# Designing a nanobody against a DNA gyrase inhibitory protein

The target is a DNA gyrase inhibitory protein from Gammaproteobacteria, and the sequence used here may be just one domain of it.

Target sequence: MNYEIKQEEKRTVAGFHLVGPWEQTVKKGFEQLMMWVDSKNIVPKEWVAVYYDNPDETPAEKLRCDTVVTVPGYFTLPENSEGVILTEITGGQYAVAGSSCSR

Starting nanobody: QVQLVESGGGSVQAGGSLRLSCAASGNIDRIAIMGWFRQAPGKEREGVAALFKIADITYYADSVKGRFTVSLDNAKNTVYLQMNSLKPEDTALYYCAAAVDGTLRSFLRGGVADYWGQGTQVTVSA

Computed backbone of the complex, before any changes:
Amino acid sequence: MNYEIKQEEKRTVAGFHLVGPWEQTVKKGFEQLMMWVDSKNIVPKEWVAVYYDNPDETPAEKLRCDTVVTVPGYFTLPENSEGVILTEITGGQYAVAGSSCSR
Amino acid sequence: QVQLVESGGGSVQAGGSLRLSCAASGNIDRIAIMGWFRQAPGKEREGVAALFKIADITYYADSVKGRFTVSLDNAKNTVYLQMNSLKPEDTALYYCAAAVDGTLRSFLRGGVADYWGQGTQVTVSA
């Protein structure tokens, strides 16, 4: 069993979890995220959309996504970060911000 | 490895309209922000409008808000600047720019961009 690729892609991310049609929620989520990042003077490294569902099998109103930025592993949420999730994602879990998936 | 090519500049009477285009090519997958700057003779370059490519979120300089619209055609990787109600003070060399990271604020106000086009002239006569 191969070894080298699987663990290295853990990333600490911060942002918002959204439910609903991705063509609406991804935009709304990144809008919220950009406002939060600006207000807290966070230096974003990587903007990521995480898609949790298959749109062929899940109704649009139940589709789940996260809109997040990569932050250092030592990062903690600043004061007044209501609704912001802080979590880790693995290298196989994220998708390119949805342009091919959402069409 | 990203190239930005502007087009659509020209001369127009005050009150008129122009639409600028910026076609992006090359290794564009990591571009997060695209937008427009302008430099009038004897003035510093200033941010005009920008958009966040992933989510089509836009920001505008106060001087153009309500008159200019920035938009993206994702399929063509082309950013447009629709300029309406043009004024003589809009006369400038307009540059397309792109950034891999950062925010719309750092882009527009800070002038922080990784790639720049060569510019297209817009001239608005009274």

The target site takes in a helix bearing Lys27, Phe30, Glu31, Met34, Val37 and Asp38, a loop from Asn41 to Pro44, and a strand from Lys45 to Trp47. Numbering runs sequentially along each chain and follows no antibody scheme.

Every structure and binding change here is a computational prediction, not an observation. Each variant is built on the best design so far, called the parent, and compared with it. The starting nanobody has no reliably modelled position on the target.

## The binding loops

Should we expect changing the binder's Ala32 to Ser, Phe52 to Trp and Ile54 to Ser to affect binding? Yes, the prediction is for the worse, so the parent stays. These positions lie in the binding loops CDR1 (32) and CDR2 (52 and 54). Neither design docks convincingly, which leaves no contacts to explain the drop.

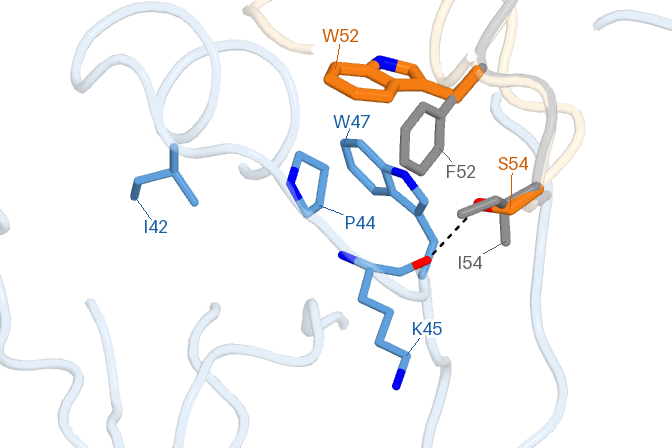
Phe52 to Trp and Ile54 to Ser, with the old binder laid onto the new pose, showing old side chains in gray, new ones in orange and the target's Ile42, Pro44, Lys45 and Trp47 in blue. In every panel, a dashed line is a polar contact in that particular model; the text counts only contacts that most of the models share.

Is it true that Ala99 to Ile, Asp101 to His and Ser106 to Arg, all in the binder's CDR3, would impair recognition? No, predicted recognition improves, and this variant becomes the parent. A defined pose appears, with His101 resting against the target's Lys45 and hydrogen bonding to its backbone. Arg106 grazes the target's Val43, and Ile99 makes no lasting contact. Removing a negative charge near the target's Glu46 may help, but the credit belongs to the group.

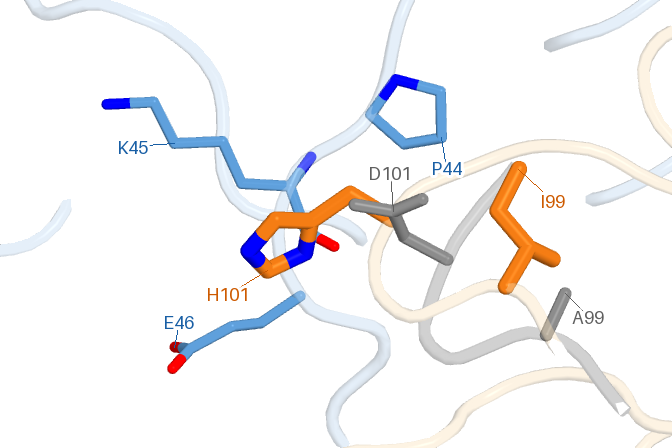
Asp101 to His and Ala99 to Ile, with the target's Pro44, Lys45 and Glu46.

Might a variant changing Phe52 to Tyr and Ile57 to Asn in CDR2 bind more poorly? Yes, much poorer binding is expected. In the parent, Phe52 nestles against the target's Phe30, Met34 and Trp47, while Ile57 lies along Lys27, Phe30 and Glu31. The variant has no dependable pose. Both changes bring polar groups to a largely oily surface, and either could be responsible.

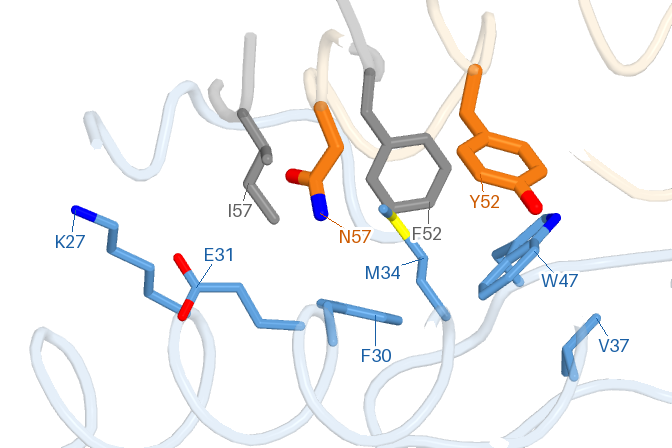
Ile57 to Asn and Phe52 to Tyr, with the target's Lys27, Phe30, Glu31, Met34 and Trp47.

## CDR3 and the end of the target helix

Does changing the binder's Val112 to Leu leave binding intact, or alter it? It alters it greatly for the better in the model, and Leu112 is carried forward. Neither side chain holds a contact with the target, but the rest of CDR3 shifts. Thr103 now meets the target's Trp47, and Arg106 gains a salt bridge with Asp38 and a hydrogen bond to the Val37 backbone. The binder's Arg105 leaves Asp38. Leucine may work indirectly, by supporting a better loop shape.

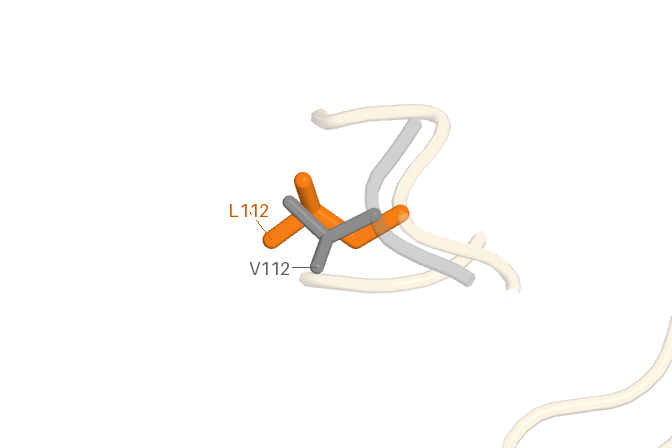
Val112 to Leu, with no target residue near enough to draw.

Would changing the binder's Arg106 to Glu impair recognition? Yes, predicted recognition falls sharply. Arginine pairs with the target's Asp38 and hydrogen bonds to the backbone of Val37 and Ile42, whereas the glutamate variant cannot be placed reliably. Glutamate cannot donate those bonds, and its negative charge probably repels Asp38.

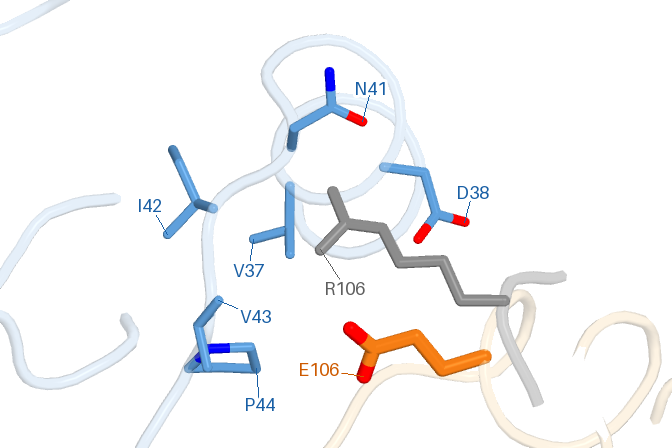
Arg106 to Glu, with the target's Val37, Asp38, Asn41 and Ile42.

Should we expect poorer binding with Phe52 to Gln, Gly102 to Leu and Arg106 to Leu? Yes, far poorer binding is predicted, with no settled pose. The binder gives up both its aromatic ring against the target's Phe30, Met34 and Trp47 and its salt bridge to Asp38. It also adds bulk where Gly102 brushes the target's Pro44 and Trp47. The effects cannot be separated here.

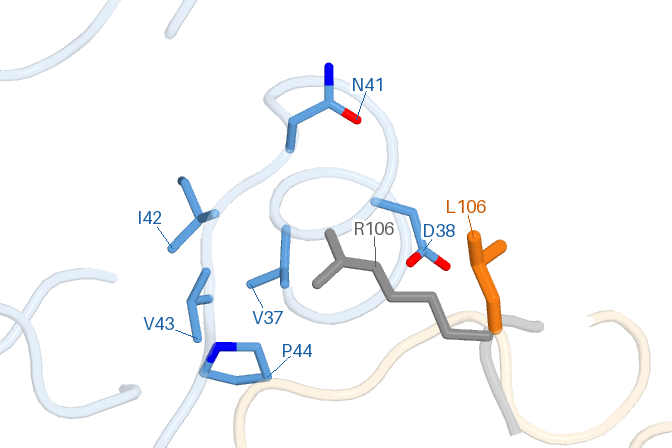
Arg106 to Leu, laid onto the parent's pose, with the target's Val37, Asp38, Asn41 and Ile42.

Will Ile28 to Thr in CDR1 and Gly110 to Thr in CDR3 shift predicted binding? Yes, for the better, and both join the parent. Neither position contacts the target consistently, before or after. Elsewhere, the binder's His101 gains contact with the target's Glu46, and Arg106 with Asn41. A small loop adjustment is plausible, though the contacts do not reveal which threonine matters.

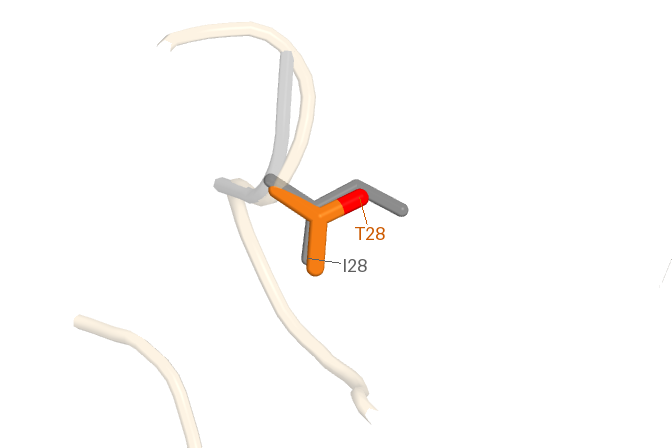
Ile28 to Thr, with no target residue within drawing range.

## Along the helix face

Is it true that Phe52 to Glu and Leu104 to Met would harm recognition? True, the predicted harm is large, and the pose becomes uncertain. In the parent, both binder residues touch the target's Met34, with Phe52 also reaching Phe30 and Trp47. Burying a charge there seems costlier than exchanging one oily chain for another, but this variant tests only the pair.

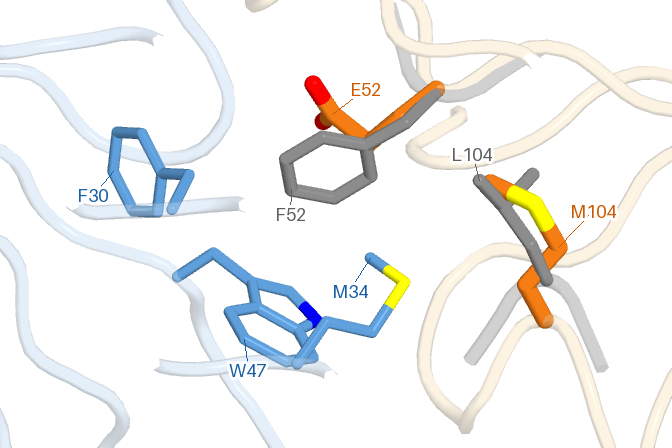
Phe52 to Glu and Leu104 to Met, laid onto the parent's pose, with the target's Phe30, Met34 and Trp47.

Might changing the binder's Ile57 to Ala weaken binding? Yes, the model expects it to be much weaker. Isoleucine spans the target's Lys27, Phe30 and Glu31, while alanine only skims Glu31. CDR3 also loses contacts, His101 with the target's Glu46 and Thr103 with Trp47. A full-sized hydrophobic side chain here appears to help seat the whole nanobody.

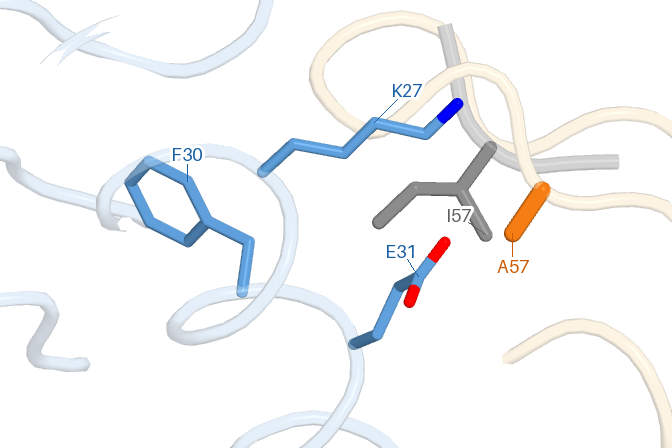
Ile57 to Ala, with the target's Lys27, Phe30 and Glu31.

Does changing the binder's Arg106 to Asp preserve binding, or alter it? Predicted binding becomes far worse. Aspartate keeps none of arginine's contacts with the target's Val37, Asp38, Asn41 and Ile42. The binder's Thr103 slips from Met34, Val37 and Asp38 toward Pro44, and Ile57 picks up Met34. As with glutamate, an acid seems unable to hold this end of the helix.

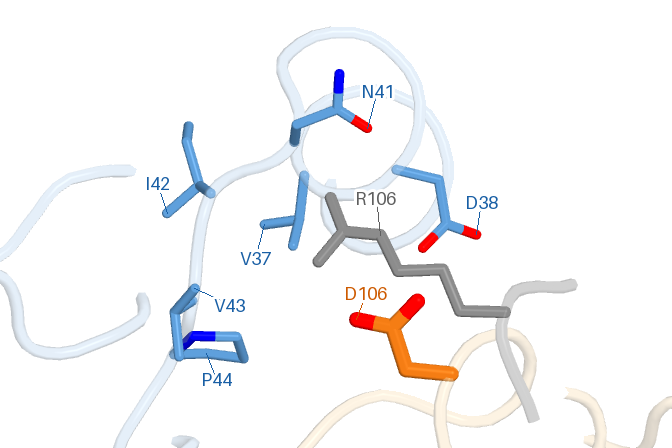
Arg106 to Asp, with the target's Val37, Asp38, Asn41 and Ile42.

## Around the target's Trp47

Would changing the binder's Gly102 to Lys impair recognition? Yes, severely, according to the model, which no longer finds a convincing pose. In the current parent, the Gly102 backbone hydrogen bonds to the target's Trp47. That close approach may leave no room for a side chain, or may require a backbone bend that suits glycine.

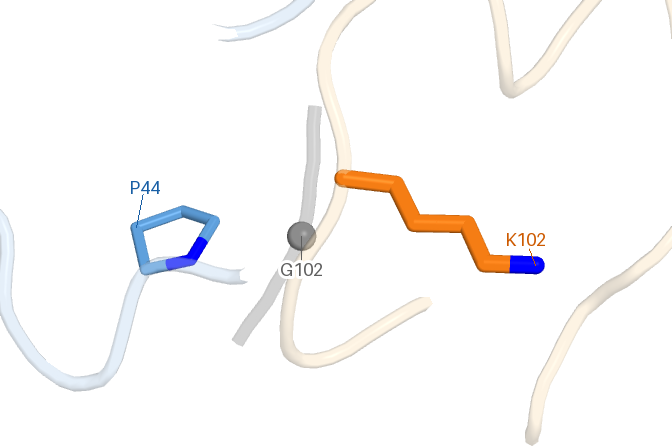
Gly102 to Lys, with the target's Pro44.

Could a variant with Ile54 to Asn, Ala55 to Trp and Arg106 to Gln bind more poorly? Yes, it is expected to bind far more poorly and has no reliable placement. In the parent, Ile54 covers the target's Phe30 and Trp47, and Ala55 fits against Lys27 and Phe30. Added polarity, added bulk and the loss of the charge facing Asp38 could each contribute.

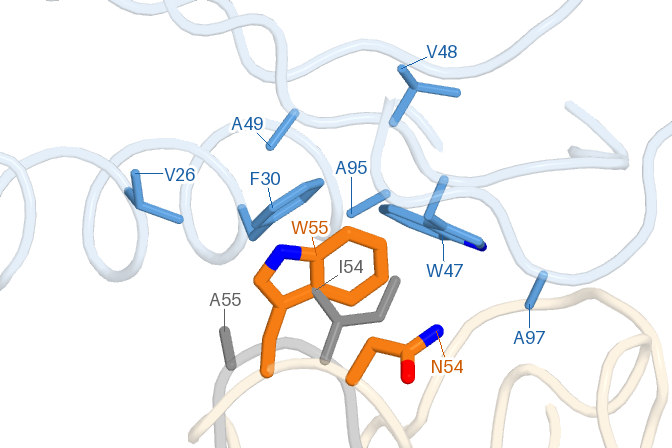
Ala55 to Trp and Ile54 to Asn, with target residues including Val26, Phe30, Trp47 and Ala97.

Should we expect Gly102 to Arg and Thr103 to Arg to change binding? Yes, heavily for the worse in the prediction. The binder's Thr103 sits among the target's Met34, Val37, Asp38 and Trp47 and hydrogen bonds to Asp38. The variant does not dock convincingly, probably because long charged chains overfill this stretch, however attractive the nearby acid might seem.

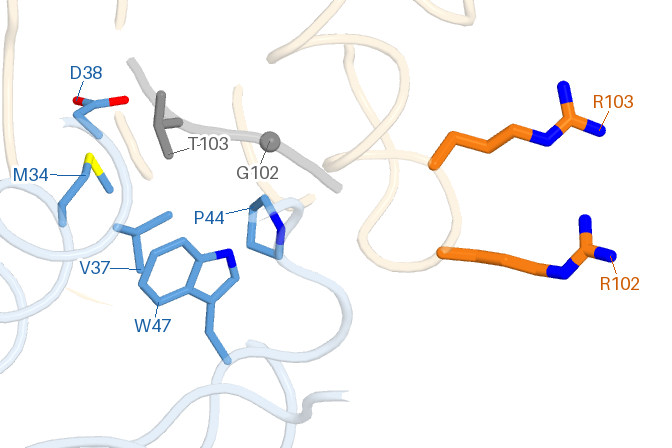
Thr103 to Arg and Gly102 to Arg, laid onto the parent's pose, with the target's Met34, Val37, Asp38, Pro44 and Trp47.

## The surroundings of the target's Asp38

Is it true that Ile57 to Val and Thr103 to Ile would impair recognition? True, and the predicted loss is large. The binder's Val57 still touches the target's Lys27 and Glu31 but misses Phe30. Ile103 keeps Met34, Asp38 and Trp47, but loses Val37 and the hydrogen bond to Asp38. His101 also parts from the target's Glu46, and Arg106 from Asn41. Each change looks modest, yet each removes something specific.

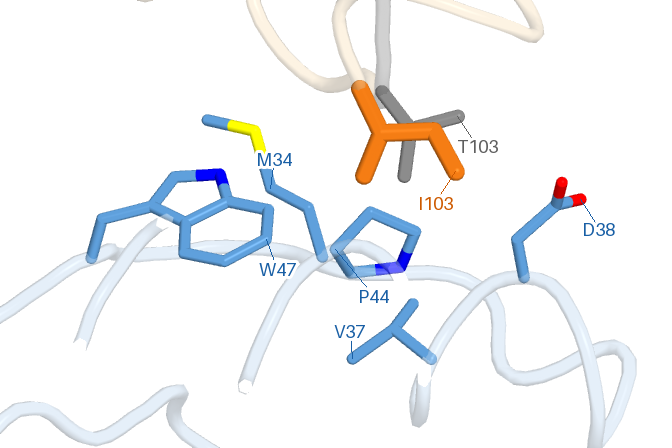
Thr103 to Ile, with the target's Met34, Val37, Asp38 and Trp47.

Might changing only the binder's Arg106 to Leu weaken binding? Yes, much weaker binding is expected. Leucine holds no contact with the target, so the salt bridge and backbone hydrogen bonds disappear. The binder's His101 loses Glu46, and Thr103 loses Val37. Since a neutral residue also fares badly, repulsion alone probably does not explain the acidic variants. Arginine's own bonds seem to matter.

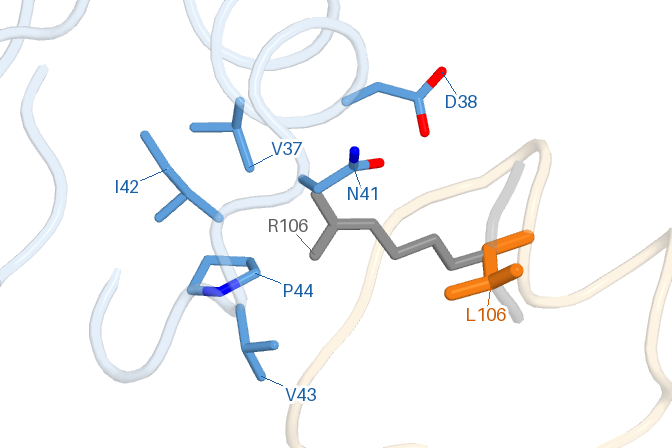
Arg106 to Leu, with the target's Val37, Asp38, Asn41 and Ile42.

Does changing the binder's Thr103 to Val leave binding intact? No, predicted binding worsens, though not drastically. Valine has nearly the same shape, with a methyl in place of the hydroxyl. It keeps the target's Met34 and Asp38 and gains Pro44, but loses Val37, Trp47 and the hydrogen bond to Asp38. The hydroxyl likely helps fix this residue in place.

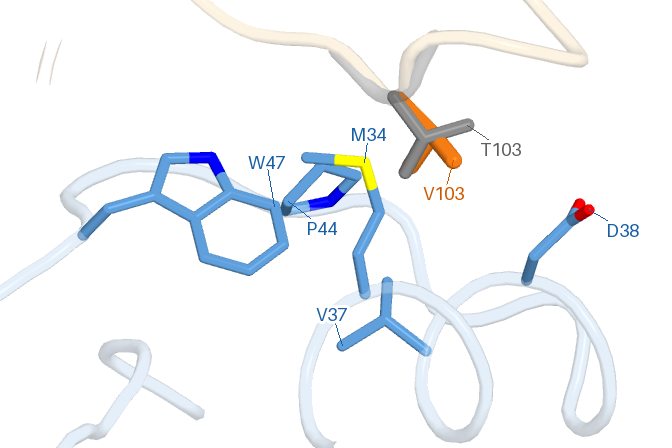
Thr103 to Val, with the target's Met34, Val37, Asp38, Pro44 and Trp47.

## The surface around the target's Phe30

Would Asp29 to Ser in CDR1 and Ala55 to Gly in CDR2 impair recognition? Yes, the model predicts a steep decline and cannot settle on a pose. Asp29 only brushes the target's Ala97, while Ala55 lies against Lys27 and Phe30. Losing that methyl and loosening the loop is a plausible cause, although the serine cannot be ruled out.

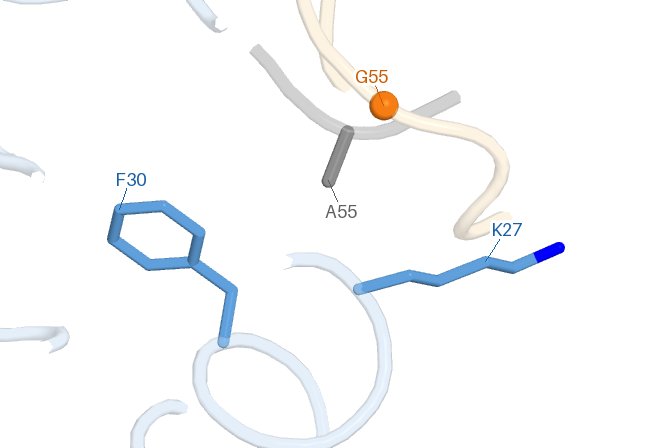
Ala55 to Gly, laid onto the parent's pose, with the target's Lys27 and Phe30.

Should we expect poorer binding when the binder's Phe52 changes to Arg? Yes, far poorer binding is predicted. With the ring gone from the target's Phe30, Met34 and Trp47, no trustworthy pose remains. Arginine can stack on aromatic rings, but this patch apparently prefers an uncharged, nonpolar partner.

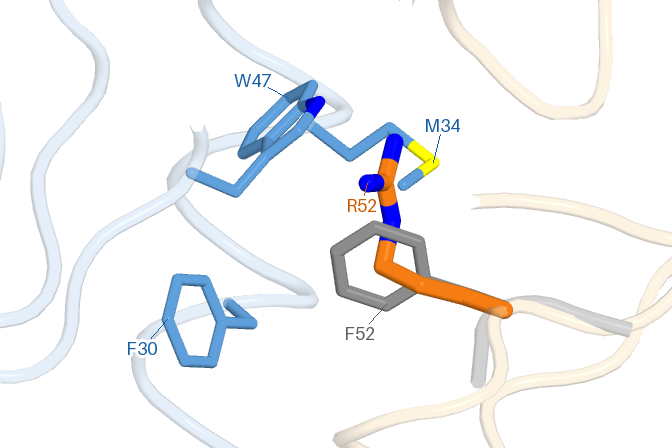
Phe52 to Arg, laid onto the parent's pose, with the target's Phe30, Met34 and Trp47.

Do Phe52 to Tyr, Gly102 to Pro and Leu104 to Phe preserve binding, or alter it? They make predicted binding far worse, and the pose is again uncertain. Tyrosine adds a hydroxyl at the target's oily patch, proline restricts the backbone that bonds to Trp47, and phenylalanine adds bulk against Met34. Any of these could disturb the fit.

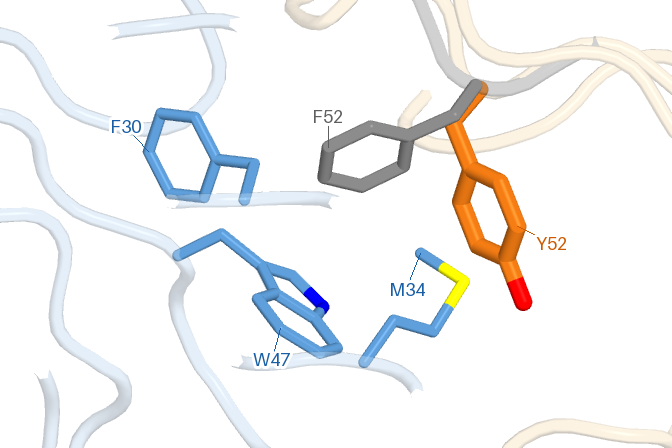
Phe52 to Tyr, laid onto the parent's pose, with the target's Phe30, Met34 and Trp47.

## What this target wants from a binder

The best design carries Ile28 to Thr, Ala99 to Ile, Asp101 to His, Ser106 to Arg, Gly110 to Thr and Val112 to Leu. Its predicted binding is far better than the starting nanobody's, and its interface is modelled with confidence.

Final nanobody: QVQLVESGGGSVQAGGSLRLSCAASGNTDRIAIMGWFRQAPGKEREGVAALFKIADITYYADSVKGRFTVSLDNAKNTVYLQMNSLKPEDTALYYCAAIVHGTLRRFLRTGLADYWGQGTQVTVSA

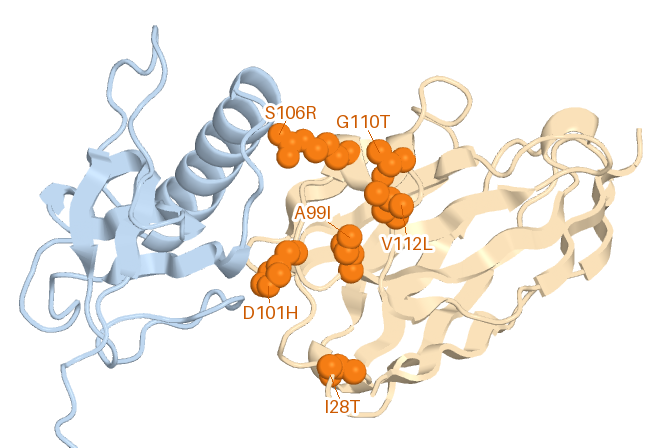
The whole final complex, with the target in pale blue, the binder in pale orange and side chains that differ from the start as orange spheres.

The predictions favor a nonpolar CDR2 over the target's Phe30 and its neighbors. That means phenylalanine at binder position 52, reaching Met34 and Trp47, and isoleucine at 57, long enough to span Lys27, Phe30 and Glu31. Ile54 and Ala55 complete this surface, and CDR3's Leu104 covers Met34, though these were only changed alongside other residues.

In CDR3, the predictions favor precise polar contacts. Arg106 supplies the charge and reach to engage the target's Asp38 and the backbone of Val37 and Ile42. Thr103 offers Asp38 a hydroxyl from a compact side chain, and Gly102 lets the backbone approach Trp47. His101 bonds to the Lys45 backbone, although its contribution was never isolated. Behind the interface, leucine at 112 is strongly preferred to valine, and the threonines at 28 and 110 are favored as a pair.

The changes to avoid, on these predictions, are charged or polar replacements at binder position 52, a shorter side chain at 57, bulk at 102, loss of the hydroxyl at 103, and an acidic or neutral substitute for Arg106.